# Side-chain swaps in a minibinder against a glutaredoxin domain

The starting design is a 70-residue minibinder that sets three β-strands against its target, a glutaredoxin domain-containing protein. Every structure here is a computed model, and every statement about binding is a prediction drawn from the modeled interface, not a measurement.

Target sequence: MANVIIYTTPTCVYCRAAKEFFQENGVQYEEKDVAKDEQARNDMVQKSGQLGVPVIDVGGEIVIGFDESRLKELLNIK

Starting binder: DDPDIVGERFELRFYPVVHEGRLYYIVEIERVRRRRDGSELRSGMAWIFYEEREARRFIRAFRRWVRRRQ

This is the structural model for those sequences.
């Protein structure tokens, strides 16, 4: 199973949409709040090269933004 | 890189937010790619800034980047 990590902020509507997508499709994920957790923010920048959220790590594959089509491909969701 | 993509546009929103007693400036950008069959793929992101001028600098840089693609 792919390990899913989502980097978020509390005010990000696309972050909420991504979490709802995961929940609706039974995808387990770990959430890291980059507004509060400086290490998480540094990790996100290292993985993605930029400061925008969400950043979603699907087993090492980095998805920048809530790109539902790409996430369906990586997670084998119909 | 997807051969079915025939166009793209960006939709930008910019607004202040107060959260836990702090003022933030939010830039939201949604990339909308059109497929040949007329369907759309949407990908959305947000950036947060603590100062309005930094958010506006980011928006200006982004708009320049978009113009260079055209």

The binder's third strand runs along the target's loops, making backbone hydrogen bonds from Gly44 to target Phe66 and from Ala46 to target Val53. Binder Ser43, Met45 and Trp47 pack around these bonds. The second strand reaches target Tyr14 and Asp67, the first lies against target Pro10 and Thr11, and a binder loop forms a salt bridge with target Lys36.

Each design makes one swap in the reference, meaning the best design so far. The starting binder is the first reference.

## Design 1: R13Y

Binder Arg13, on the first strand, only grazes Tyr14, a helix residue of the target. With tyrosine in its place, predicted affinity decreases, and the swap is dropped. The variant cannot be placed reliably on the target, and the faint original contact does not explain the loss.

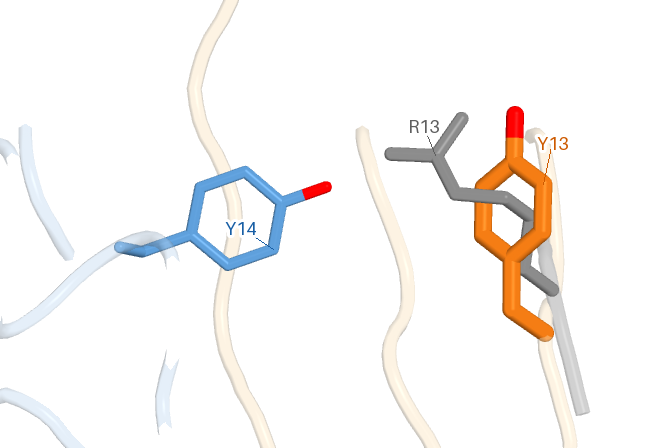
R13Y beside target Tyr14, with the old side chain in gray, the new one in orange and the target in blue. Here and below, any dashes link polar atoms that lie close in one sampled model; the text goes by what most predictions agree on, which may be fewer bonds.

## Design 2: E28L

Glu28, on the binder's second strand, rests against target Tyr14. Swapping it for leucine is predicted to impair binding, so the reference stands. No dependable pose emerges. Leucine can be a good partner for an aromatic ring, but this site may prefer a polar, acidic group.

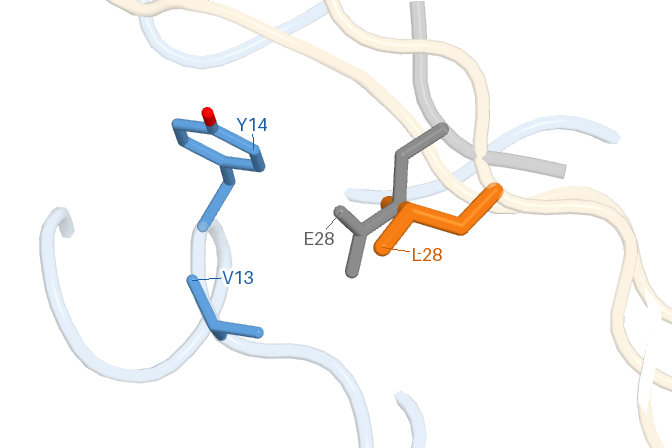
E28L with target Val13 and Tyr14.

## Design 3: E30Y

Farther along the second strand, binder Glu30 makes only marginal contact with target Tyr14. The tyrosine variant is predicted to bind worse and is set aside. Its contacts are uncertain, though one possibility is that a second bulky ring fits poorly beside the target's own.

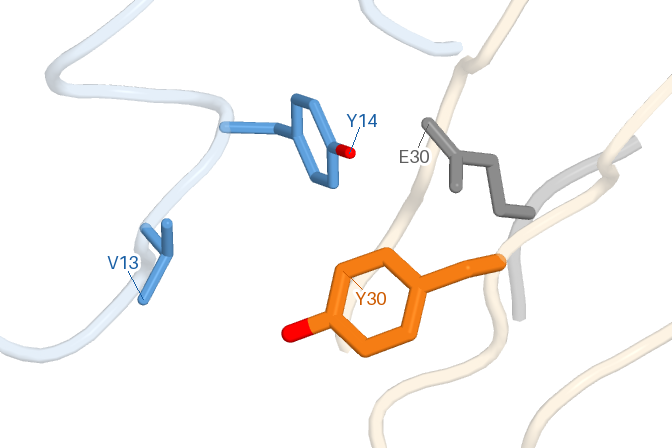
E30Y near target Val13 and Tyr14.

## Design 4: M45H

Binder Met45, on the third strand, nestles against target Gly52, Val53, Ile64 and Gly65. When histidine replaces it, computed binding goes down, and methionine stays. The model gives no trustworthy arrangement for this variant. A flexible, nonpolar chain probably follows this patch of backbone and aliphatic groups better than a rigid ring does.

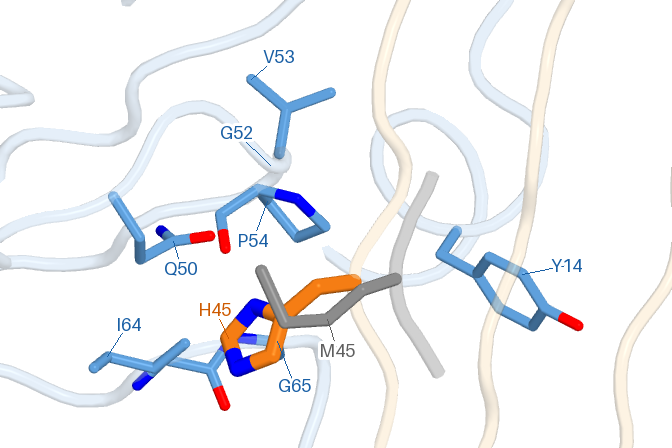
M45H laid onto the reference pose, with target Tyr14, Gln50, Gly52, Val53, Pro54, Ile64 and Gly65.

## Design 5: R33Q

Arg33, on the binder's second strand, forms a salt bridge with target Asp67. Glutamine keeps the position polar but is shorter and uncharged. The design underperforms in silico and is not kept. Its placement is unresolved, but losing the charge pair is a plausible cause.

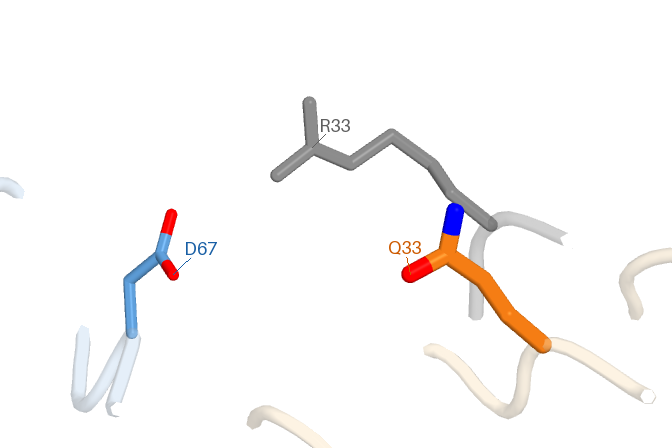
R33Q and target Asp67.

## Design 6: E28K

This swap reverses the charge of binder Glu28, which lies against target Tyr14. Predicted affinity decreases, leaving the reference as it is. There is no reliable pose to inspect. Leucine and lysine differ greatly, yet both remove a carboxylate, which suggests that the acidic group matters here.

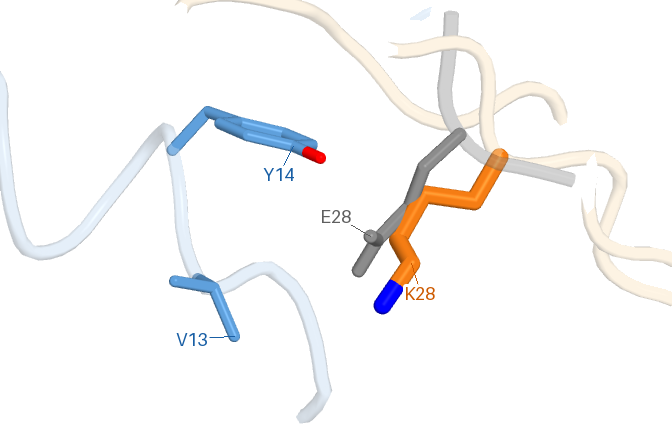
E28K beside target Val13 and Tyr14.

## Design 7: R33F

Phenylalanine puts a nonpolar ring in place of binder Arg33, the salt-bridge partner of target Asp67. The variant is predicted to bind worse, so arginine remains. Although the new contacts cannot be read with confidence, the result matches that for glutamine: neither bulk nor neutral polarity seems to replace the positive charge.

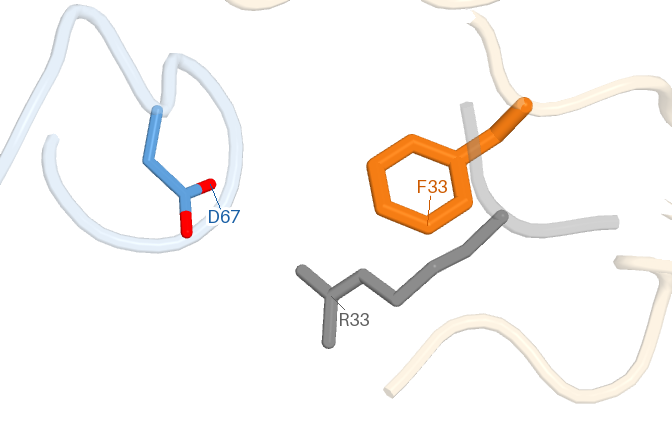
R33F with target Asp67.

## Design 8: G44M

Binder Gly44, on the third strand, shares a backbone hydrogen bond with target Phe66. Giving it a methionine side chain is predicted to impair binding, and the swap is discarded. The complex has no well-defined pose. Glycine likely allows the two backbones a close approach that a long side chain would obstruct.

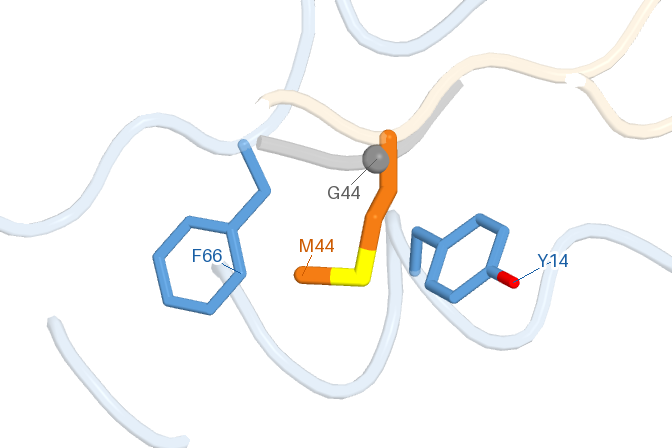
G44M with target Tyr14 and Phe66.

## Design 9: M45Y

Tyrosine now replaces binder Met45 over target Gly52, Val53, Ile64 and Gly65. Computed binding goes down, and the reference is unchanged. The geometry is again uncertain. Since histidine also fares poorly, flat, rigid side chains appear ill suited to this surface.

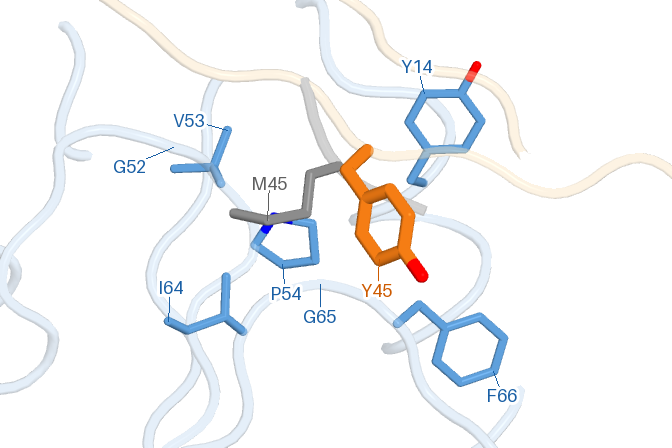
M45Y among target Tyr14, Gly52, Val53, Pro54, Ile64, Gly65 and Phe66.

## Design 10: E20Y

Glu20 sits in a binder loop and pairs with the positive charge of target Lys36. With tyrosine there, the design underperforms in silico and is left behind. It yields no convincing pose, but a neutral tyrosine cannot form the salt bridge, which may account for the decline.

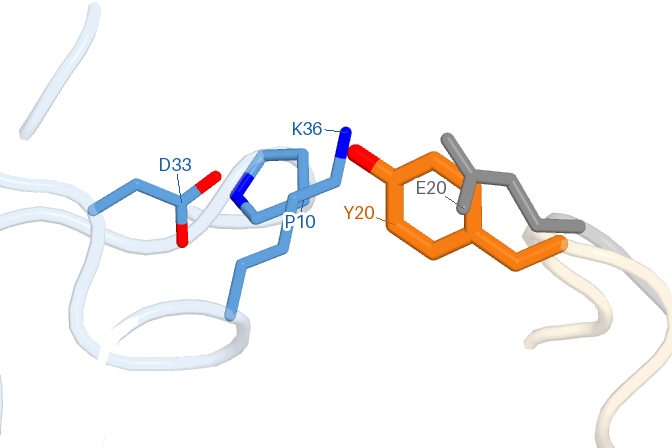
E20Y laid onto the reference pose, with target Pro10, Asp33 and Lys36.

## Design 11: V17N

Binder Val17, on the first strand, leans on target Thr11. Swapping in the polar asparagine leaves predicted affinity about the same, so the reference keeps valine. Asn17 only brushes that threonine, and binder His19 loses its packing against it too. These particular contacts seem to contribute little.

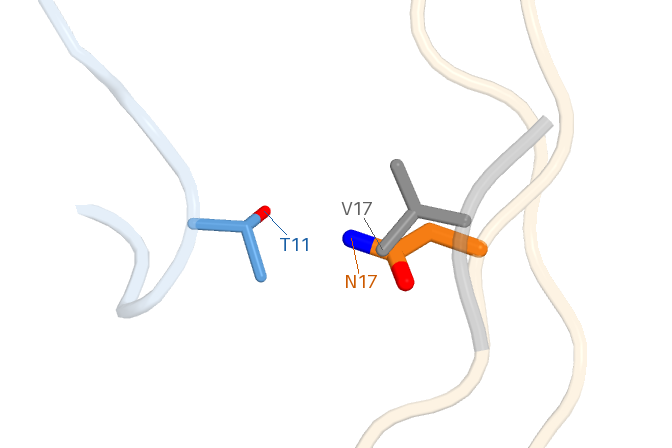
V17N next to target Thr11.

## Design 12: E30F

Binder Glu30, just within reach of target Tyr14, becomes phenylalanine. The swap is predicted to impair binding and is not carried forward. No firm placement is available. Both aromatic replacements add bulk and remove a carboxylate, and either change could be responsible.

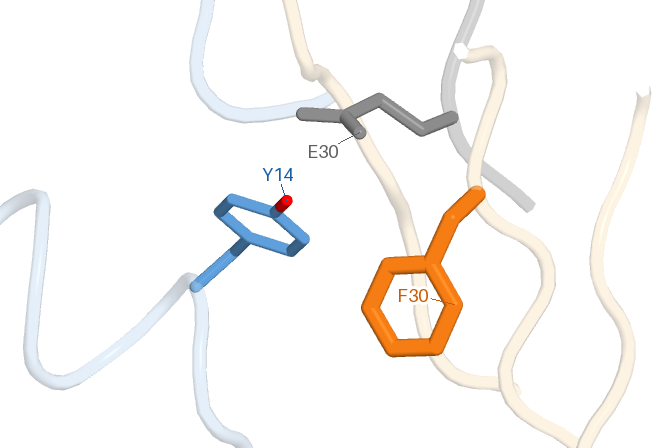
E30F beside target Tyr14.

## Design 13: A46V

Ala46, on the binder's third strand, touches target Cys12 and hydrogen-bonds through its backbone to target Val53. The valine variant is predicted to bind about as well as the reference, which stays in place. Val46 keeps both interactions and also reaches target Tyr14. There appears to be room for a slightly larger side chain, but an added contact need not bring a gain.

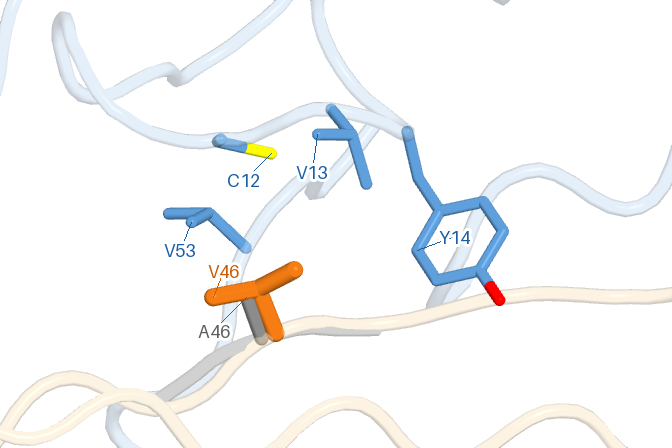
A46V with target Cys12, Val13, Tyr14 and Val53.

## Design 14: E28D

Aspartate shortens binder Glu28, the neighbor of target Tyr14, by one methylene while preserving its charge. Computed binding is essentially unchanged, and glutamate is retained. Asp28 still lies against the tyrosine. Set beside the leucine and lysine results, this suggests that negative charge matters more here than exact length.

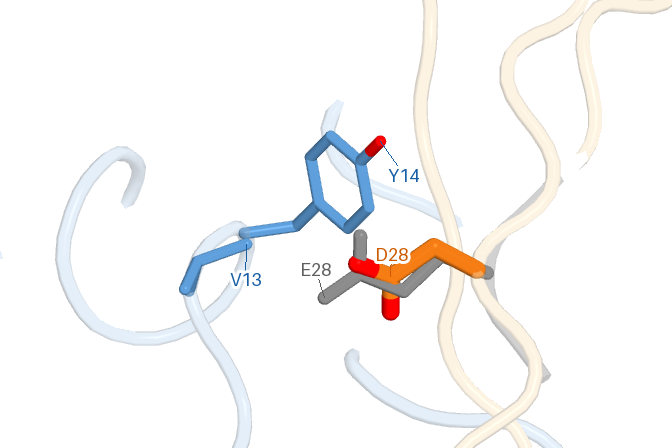
E28D near target Val13 and Tyr14.

## Design 15: S43V

Binder Ser43, on the third strand, sits against target Asp67. Valine replaces its small polar side chain with a branched, nonpolar one. Predicted affinity increases greatly, and this design becomes the reference.

Val43 keeps the contact with target Asp67 and adds one with target Gly65. Elsewhere, binder Glu30 gains a hydrogen bond to target Tyr14. Valine favors β-strand geometry, so it may both fill space and steady the strand that pairs with the target's backbone. The new bond on the neighboring strand hints that the sheet as a whole seats better.

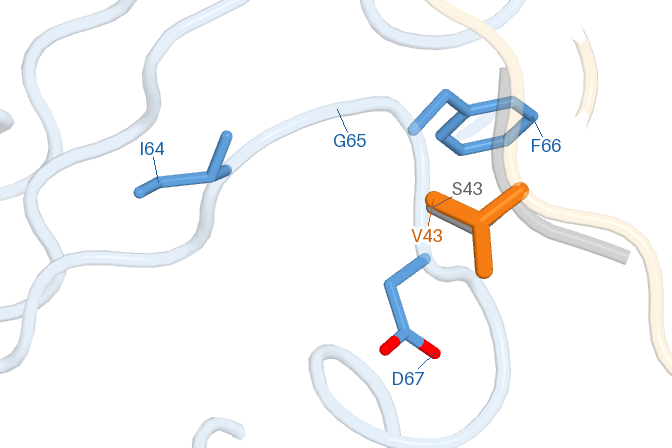
S43V with target Ile64, Gly65, Phe66 and Asp67.

## Design 16: Y24E

In the reference, now carrying Val43, binder Tyr24 on the second strand makes no lasting contact with the target. With glutamate there, the design is predicted to bind better and takes over as the reference. Glu24 forms a hydrogen bond to target Thr11. A carboxylate is a good acceptor for a threonine's hydroxyl or backbone amide, and this added link likely explains the gain.

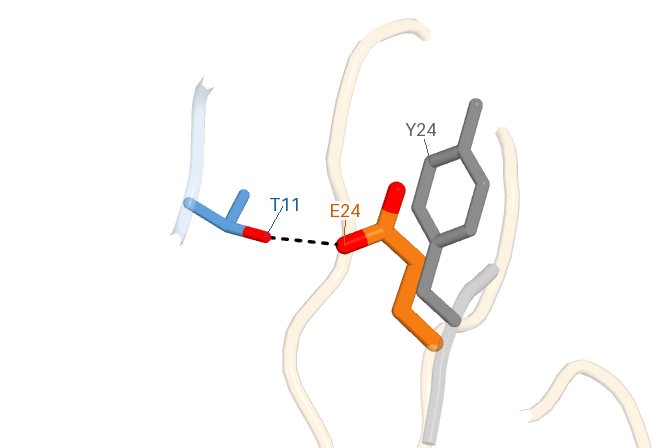
Y24E and target Thr11.

## Design 17: Y15K

With Val43 and Glu24 in place, lysine replaces binder Tyr15, a first-strand residue that skims target Val13. Predicted affinity holds about level, and the swap is not adopted. Lys15 meets the valine just as lightly, so neither side chain appears to add much to the interface.

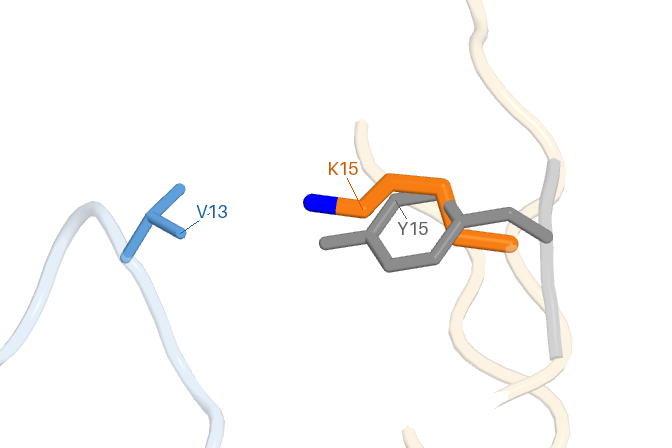
Y15K beside target Val13.

## The best design and what the target favors

Design 16, carrying S43V and Y24E, ranks highest. It is predicted to bind far better than the starting binder, and its interface is modeled with confidence.

Final binder: DDPDIVGERFELRFYPVVHEGRLEYIVEIERVRRRRDGSELRVGMAWIFYEEREARRFIRAFRRWVRRRQ

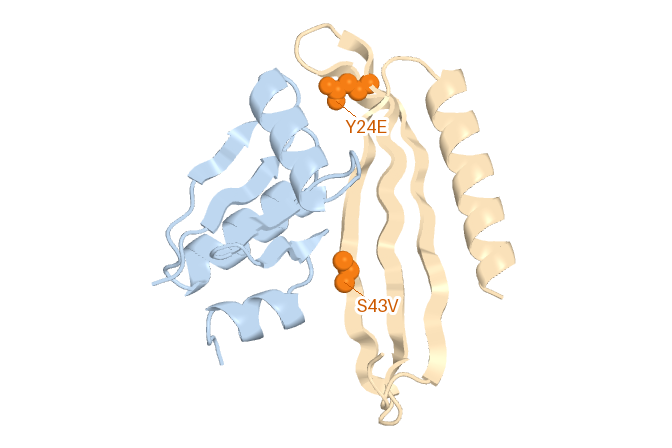
The final complex, with the target in pale blue, the binder in pale orange and the side chains changed by S43V and Y24E as orange spheres.

The predictions favor a binder whose third strand pairs closely with the backbone of target Val53 and Phe66. On that strand they prefer a small, branched, nonpolar residue at 43, glycine at 44, flexible methionine at 45, and alanine or valine at 46. In the final model, binder Trp47 extends the packing to target Leu51 and Gly52, and binder Ile48 to target Thr9.

On the second strand, they favor acidic side chains: glutamate at 24 to hydrogen-bond with target Thr11, glutamate or aspartate at 28 against target Tyr14, and glutamate at 30 to hydrogen-bond with that same tyrosine. On the first strand, binder His19 rests on target Pro10 and Thr11, while positions 15 and 17 each tolerate the one swap tried.

The swaps to avoid, by these predictions, are rings at binder positions 30 and 45, a long side chain at 44, and loss of the acid at 28. Binder Arg13, Glu20 and Arg33 are also best kept charged. That evidence comes only from the starting binder, however, and none of the three is among the main contacts of the final model.